The target is a bacterial peptidase C39-like domain-containing protein.

Target sequence: MIPVKQSKLYMKDGIHNGNCFAACLASLLEIPLWMVPPFDDMFGRGDWRPRVDEWLKRLFNSQLVRWDEGDEPEEFPEFYIASGLSQRGVQHAVIYSKGVMIHDPHYSDSGIAKVDWVWYLVPSE

Starting minibinder: GAADADSPEDEAAVRAELGGDPTPVQVRLALLKRRVMRSLKRSGQSLSPENVSAALYEAYKEEEERQ

The two are predicted to dock like this:
Amino acid sequence: MIPVKQSKLYMKDGIHNGNCFAACLASLLEIPLWMVPPFDDMFGRGDWRPRVDEWLKRLFNSQLVRWDEGDEPEEFPEFYIASGLSQRGVQHAVIYSKGVMIHDPHYSDSGIAKVDWVWYLVPSE
Amino acid sequence: GAADADSPEDEAAVRAELGGDPTPVQVRLALLKRRVMRSLKRSGQSLSPENVSAALYEAYKEEEERQ
């Protein structure tokens, strides 16, 4: 895991999404942010998840898995994405390890109130 | 579009820009980025990181369709 800061901030104009999710993917994949497609801007499209899945599979032989509190996997990877409400009042993505935030792509480093769900990468196998 | 023109000079420049020991995927995407940057410049579009990331993704999709 290599920490990557986001390059865009959320704006309450209904047009500009921040790119914290892309920054989290870049951090897990250990690549520069510019290599990650603008997936955060695709969230309003009905097909953003298939686009993420295809890109991860073809370039990184990986798949994205979501975990909600109701379905516990036996073991999380060492590093994973946690999503929750930020102090700014928006859903935010950060990097966790063993239940502790280790990286916030936002410059405030203020994290999230609690983990609402998790994304993690596994080999596509 | 033409297939990637992977000249030794272009690959060397990309590896120098990336630093360290870049993976084949990183080298491929960096070479594709150079093509995208030229295209954006010719069309008078902004070279902002956001435009580059979007254009890079579109170029990647086009390349995948040719394989």

Every structure and binding effect here is inferred by computation, not measured.

## Round 1: positions 56 and 64

The predicted outcome of changing the binder's leucine 56 to methionine and glutamate 64 to tyrosine is a large loss in binding against the starting design, our first reference. Leu56 normally rests against target Trp34, and Glu64 forms a salt bridge with target Arg58. Tyrosine lacks the charge for that bridge, but the variant cannot be placed reliably, so we cannot trace its contacts.

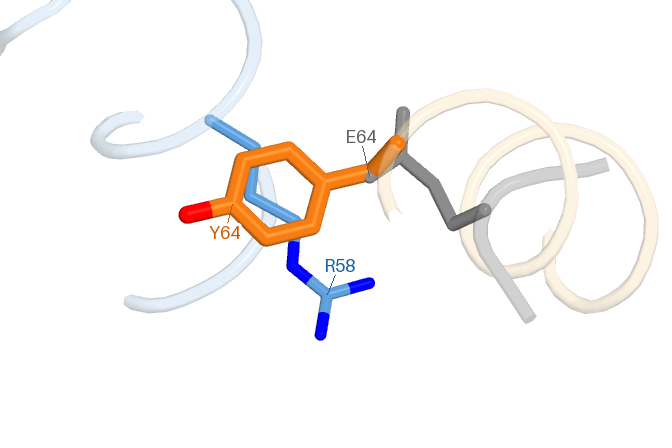
Glutamate 64 to tyrosine beside target Arg58, with the old side chain gray, the new one orange and the target blue. The close-ups each come from a single predicted structure, whose polar contacts are dashed; the discussion ignores those that don't recur across predictions.

## Round 2: positions 57 and 64

Introduced into this binder, tyrosine 57 to methionine and glutamate 64 to tryptophan are a major predicted setback. In the reference, Tyr57 lies across target Pro37, Met42 and Trp55. The variant has no dependable pose, perhaps because it gives up both that broad ring and the charge facing target Arg58.

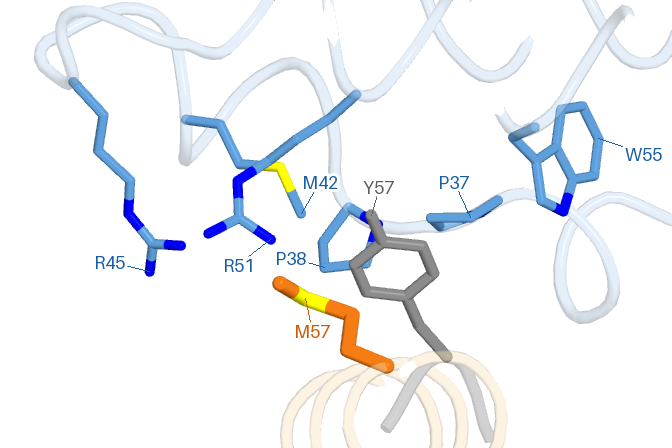
Tyrosine 57 to methionine, overlaid on the reference pose near target Pro37, Met42 and Trp55.

## Round 3: positions 28, 29 and 56

Here, arginine 28 to serine, leucine 29 to isoleucine and leucine 56 to valine are predicted to make the binder far less sticky. Arg28 only grazes target Leu59, while Leu29 meets target Met35 and Leu59, and Leu56 meets target Trp34. The new contacts are uncertain, but isoleucine and valine branch near the backbone and may suit these helices less well.

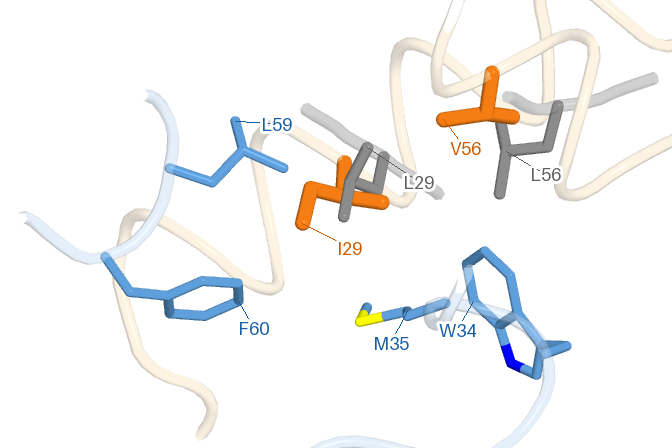
Leucine 29 to isoleucine and leucine 56 to valine, with target Trp34, Met35 and Leu59.

## Round 4: positions 26 and 60

If we change glutamine 26 to leucine and tyrosine 60 to histidine, we see much looser predicted binding. Gln26 hydrogen-bonds to the backbone of target Glu30, and Tyr60 leans on target Trp55 and Leu59. Leucine cannot make that bond, and histidine offers less hydrophobic surface. Either could matter, and no trustworthy complex emerges.

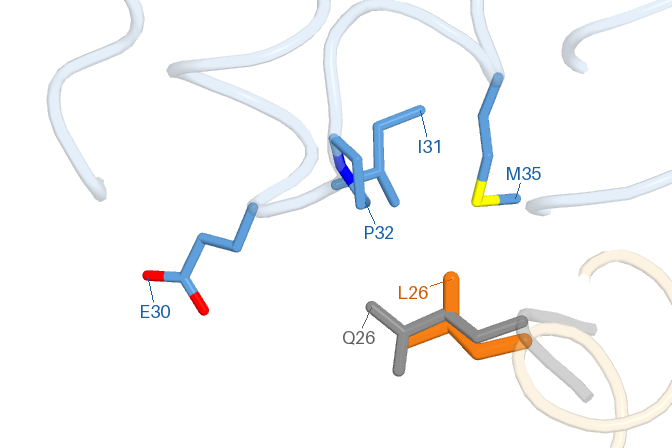
Glutamine 26 to leucine beside target Glu30, Ile31 and Met35.

## Round 5: positions 26 and 29

Against the reference, the computed outcome for glutamine 26 to methionine and leucine 29 to methionine is a gain. Both new side chains sit against target Met35. Position 26 gives up its contacts with target Glu30 and Ile31, and position 29 loses target Leu59, so the contacts alone do not explain the gain. Flexible, nonpolar side chains may simply fit this patch well. We carry both changes forward in a new reference.

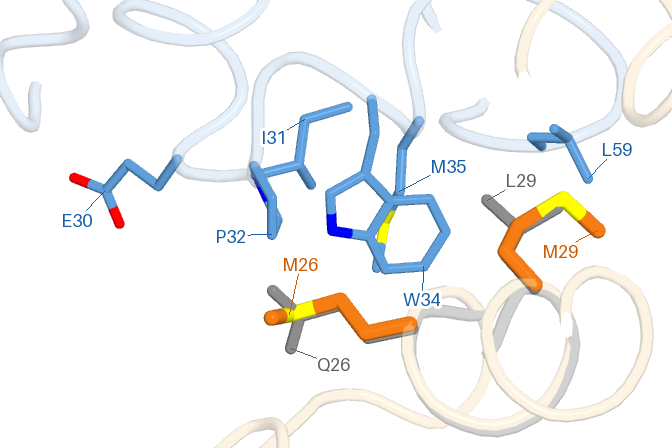
Glutamine 26 to methionine and leucine 29 to methionine, with target Glu30, Ile31, Met35 and Leu59.

## Round 6: positions 50, 60 and 64

Together, glutamate 50 to leucine, tyrosine 60 to phenylalanine and glutamate 64 to aspartate are a severe setback for modelled binding. Position 50 leaves target Lys8 for target Pro38 and Asp41, while binder Ser53 takes over from Ala54 against that proline. Phe60 still meets target Trp55 and Leu59, adding Arg58, and Asp64 keeps the salt bridge. With so much preserved, the cause is unclear, though losing an acid near the lysine may contribute.

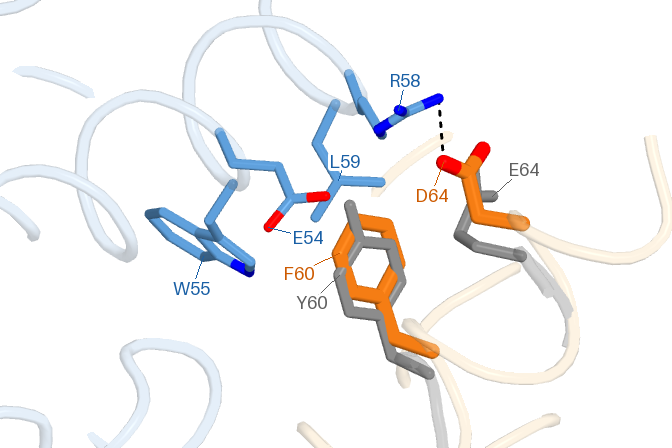
Tyrosine 60 to phenylalanine and glutamate 64 to aspartate, with target Trp55, Arg58 and Leu59.

## Round 7: positions 25 and 33

In the prediction, valine 25 to glutamine and lysine 33 to glutamine leave the binder much less sticky. Val25 nestles against target Leu59 and Phe60, and Lys33 lies along target Trp34. We get no reliable placement, but a polar amide at position 25 is plausibly a poor match for those oily neighbours.

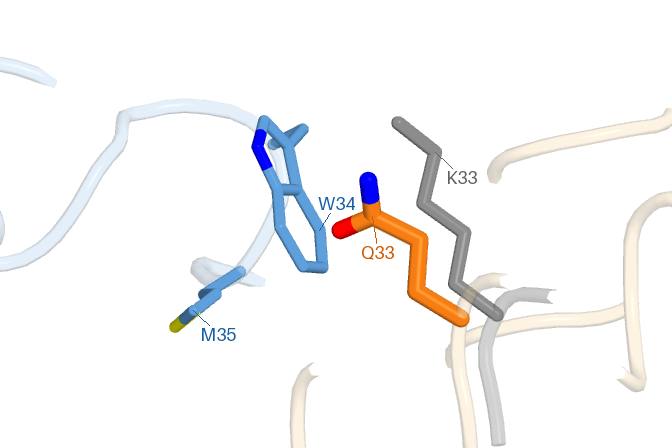
Lysine 33 to glutamine, overlaid on the reference pose beside target Trp34 and Met35.

## Round 8: positions 18, 53 and 54

If we introduce leucine 18 to isoleucine, serine 53 to aspartate and alanine 54 to glutamine, we can expect far weaker binding. Leu18 only brushes the target, but Ser53 hydrogen-bonds to the backbone of target Trp34, and Ala54 fits against target Pro38 and Met42. Larger polar groups may crowd this close approach, although the variant's position is unresolved.

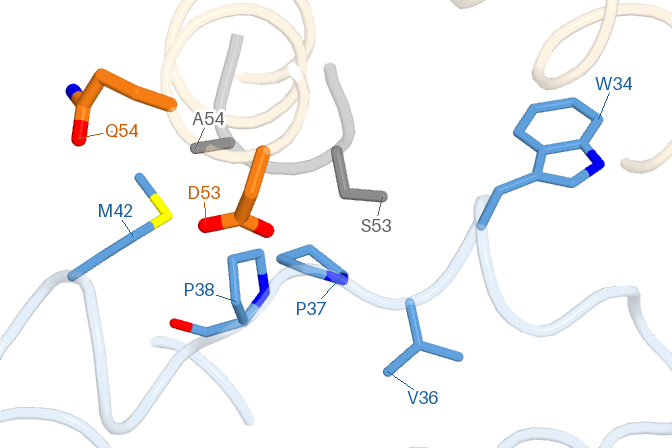
Serine 53 to aspartate and alanine 54 to glutamine, overlaid on the reference pose near target Trp34, Pro38 and Met42.

## Round 9: positions 25 and 33

For valine 25 to methionine and lysine 33 to tyrosine, the predicted result is a heavy loss against the reference. On paper, methionine suits target Leu59 and Phe60, and tyrosine could stack on target Trp34. Yet no convincing complex forms, which suggests that shape matters here as well as polarity.

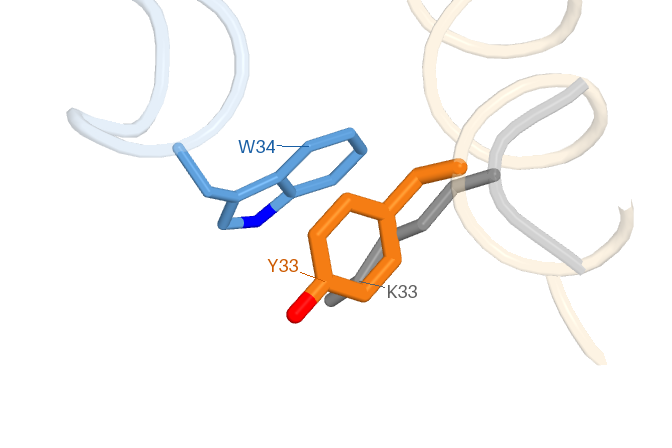
Lysine 33 to tyrosine, overlaid on the reference pose beside target Trp34.

## Round 10: positions 6, 29 and 61

In this binder, aspartate 6 to proline, methionine 29 to leucine and lysine 61 to arginine are a predicted improvement. The restored Leu29 regains target Leu59 while keeping Met35. Position 6, in a loop, makes no lasting target contact before or after, though proline may stiffen it.

Position 61 trades a salt bridge with target Glu54 for a place near the like-charged target Arg51. Binder Ala54 also loses target Pro38 and Met42, and binder Tyr57 loses target Phe39. The contacts therefore explain the gain only partly, and no single change earns the credit. All three enter the new reference.

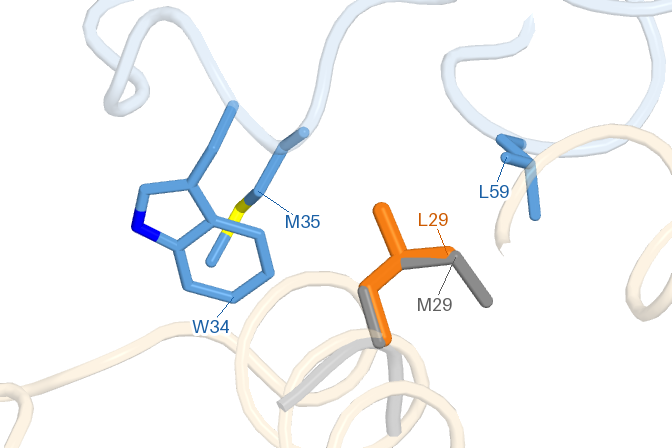
Methionine 29 to leucine, with target Trp34, Met35 and Leu59.

## Round 11: positions 21, 26 and 33

Changing aspartate 21 to glutamate, methionine 26 to aspartate and lysine 33 to tyrosine renders the modelled binder far less sticky. Loop residue Asp21 has no stable target contact, whereas Met26 now touches target Ile31 and Met35, and Lys33 meets target Trp34. The new pose is uncertain. A charge against that nonpolar patch could be costly, as could the tyrosine.

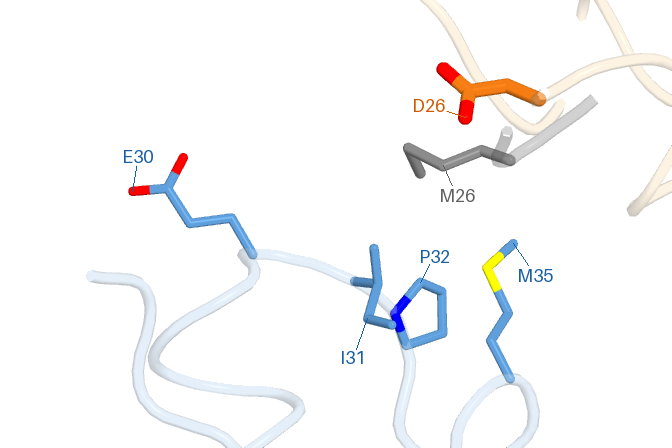
Methionine 26 to aspartate, overlaid on the reference pose near target Glu30, Ile31 and Met35.

## Round 12: positions 53 and 58

If we change serine 53 to valine and glutamate 58 to methionine, predicted binding holds about steady. Val53 replaces the backbone hydrogen bond with packing against target Trp34, Pro37 and Pro38, which may compensate. Position 58 loses a faint contact with target Arg51, and binder Tyr57 loses target Trp55. We keep the existing reference.

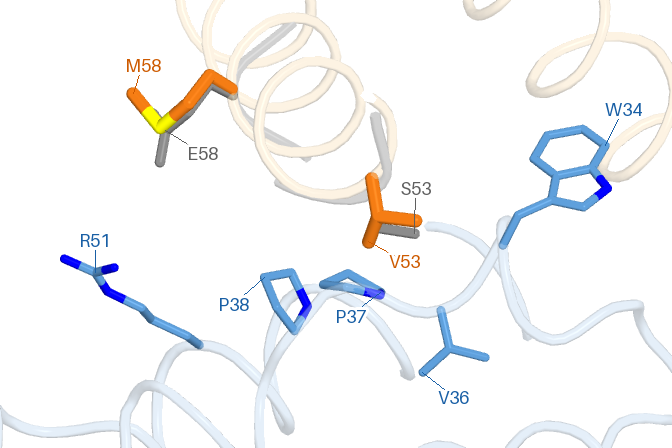
Serine 53 to valine and glutamate 58 to methionine, with target Trp34, Pro37, Pro38 and Arg51.

## Round 13: positions 50 and 53

The computed outcome for glutamate 50 to aspartate and serine 53 to tryptophan is a large loss against the reference. Aspartate shortens the reach toward target Lys8, and tryptophan may be too bulky where serine meets the backbone of target Trp34. Without a credible pose, both remain guesses.

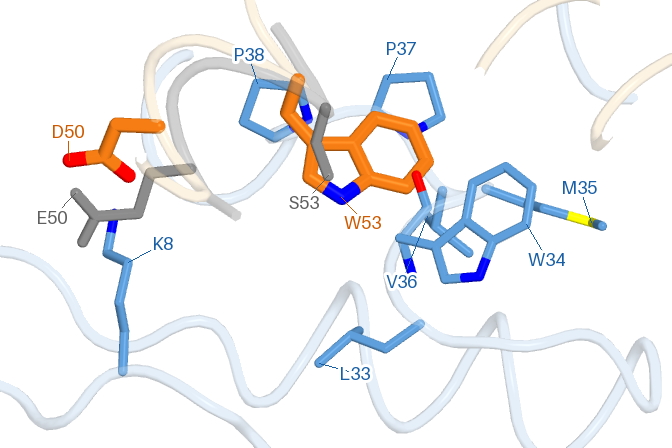
Serine 53 to tryptophan and glutamate 50 to aspartate, overlaid on the reference pose near target Lys8, Trp34 and Pro37.

## Round 14: positions 18, 29 and 58

Introduced together, leucine 18 to phenylalanine, leucine 29 to aspartate and glutamate 58 to aspartate are a steep predicted setback. Leu18 and Glu58 are peripheral, while Leu29 sits against target Met35 and Leu59. Burying an acid there is the likeliest problem, though the new contacts cannot be assigned.

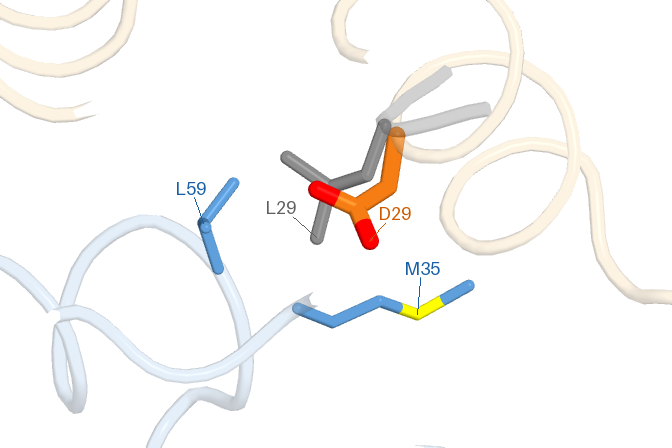
Leucine 29 to aspartate, overlaid on the reference pose beside target Met35 and Leu59.

## Round 15: positions 26 and 33

Here, methionine 26 to isoleucine and lysine 33 to tryptophan are expected to make the binder much less sticky. Ile26 keeps target Ile31 and Met35. Trp33 keeps target Trp34, adds Met35 and Pro37, and hydrogen-bonds to that methionine's backbone.

But the binder shifts. Its Leu29, Pro49 and Leu56 pick up target Ile31, Asp41 and Pro37, respectively, while its Val25 loses target Leu59, and its Ser53 and Leu56 release target Trp34. The new contacts apparently cannot repay those displaced.

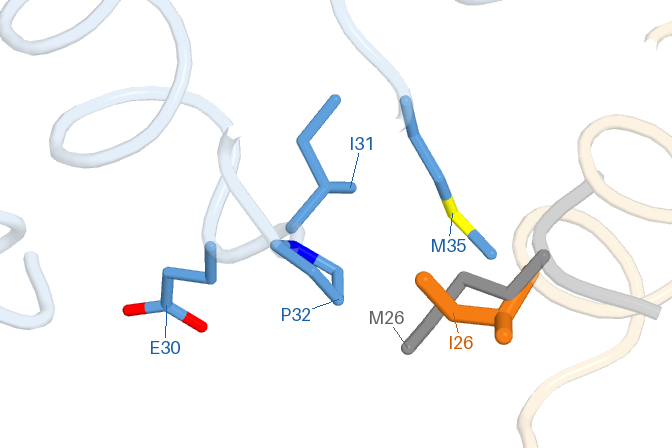
Methionine 26 to isoleucine beside target Ile31 and Met35.

## Round 16: positions 30, 50 and 53

If we introduce alanine 30 to leucine, glutamate 50 to threonine and serine 53 to threonine, we see far looser computed binding. Ala30 just skims target Trp34, so leucine may crowd it, and Thr50 has no charge to offer target Lys8. Position 53 seems a less likely culprit, having accepted the similarly shaped valine, but we have no firm pose to check.

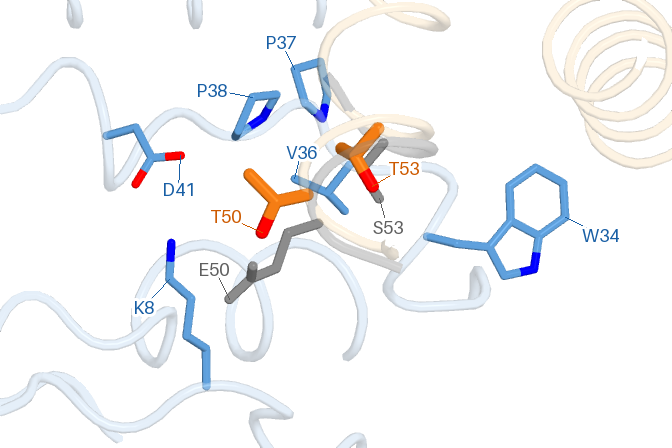
Serine 53 to threonine and glutamate 50 to threonine, with target Lys8, Trp34 and Pro38.

## Round 17: positions 30, 50 and 57

For alanine 30 to lysine, glutamate 50 to histidine and tyrosine 57 to aspartate, the prediction is a major loss. In this reference, Tyr57 contacts target Pro37, Met42, Arg51 and Trp55, and hydrogen-bonds to the arginine. Aspartate probably cannot fill that space. The changes near target Trp34 and Lys8 may also hurt, and the variant's placement is uncertain.

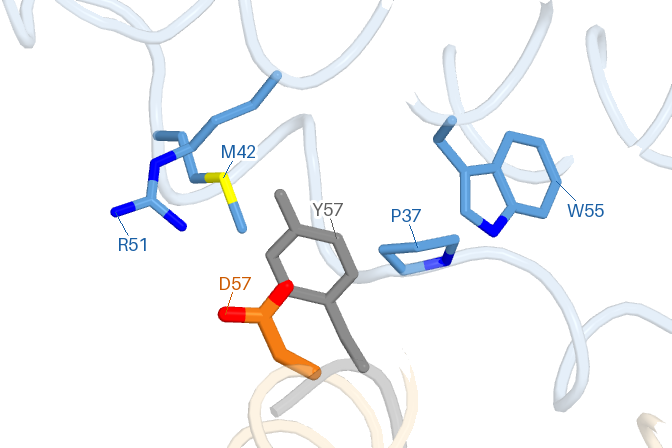
Tyrosine 57 to aspartate, overlaid on the reference pose among target Pro37, Met42, Arg51 and Trp55.

## Round 18: positions 57 and 61

In this binder, tyrosine 57 to arginine and arginine 61 to glutamate are a large setback for predicted binding. Glu61 might relieve repulsion from target Arg51, but Arg57 would bring another positive charge beside it while removing the aromatic ring. No dependable arrangement emerges.

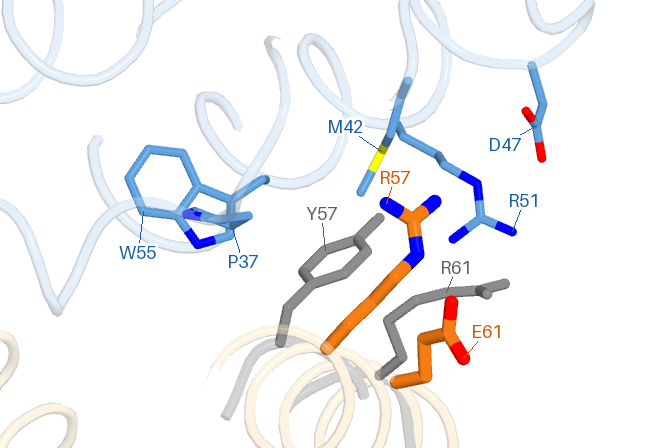
Tyrosine 57 to arginine and arginine 61 to glutamate, overlaid on the reference pose near target Met42, Arg51 and Trp55.

## What this target wants

The best design comes from round 10. It differs from the start by aspartate 6 to proline, glutamine 26 to methionine and lysine 61 to arginine, and is predicted to bind far better, through a confidently modelled interface.

Final sequence: GAADAPSPEDEAAVRAELGGDPTPVMVRLALLKRRVMRSLKRSGQSLSPENVSAALYEAYREEEERQ

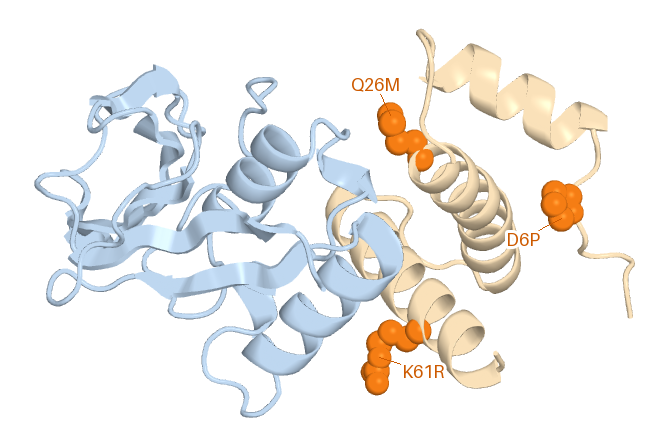
The whole final complex, with the target pale blue, the binder pale orange and side chains that differ from the start as orange spheres.

On the binder's second helix, the predictions favor nonpolar side chains of particular shapes: compact Val25 against target Leu59 and Phe60, flexible Met26 against target Ile31 and Met35, and Leu29 spanning target Met35 and Leu59. Around target Trp34, they favor binder Lys33, Leu56 and a small residue at 53, either serine or, about equally, valine.

Along the third helix, they favor aromatic Tyr57 and Tyr60 against target Trp55 and its neighbours, flanked by binder Glu50 near target Lys8 and binder Glu64 paired with target Arg58.

They argue against polar or charged groups on the nonpolar patch, aromatic bulk at 33 or 53, losing the ring at 57, and adding contacts that displace existing ones. Because every round combines changes, each preference for a single position remains an inference.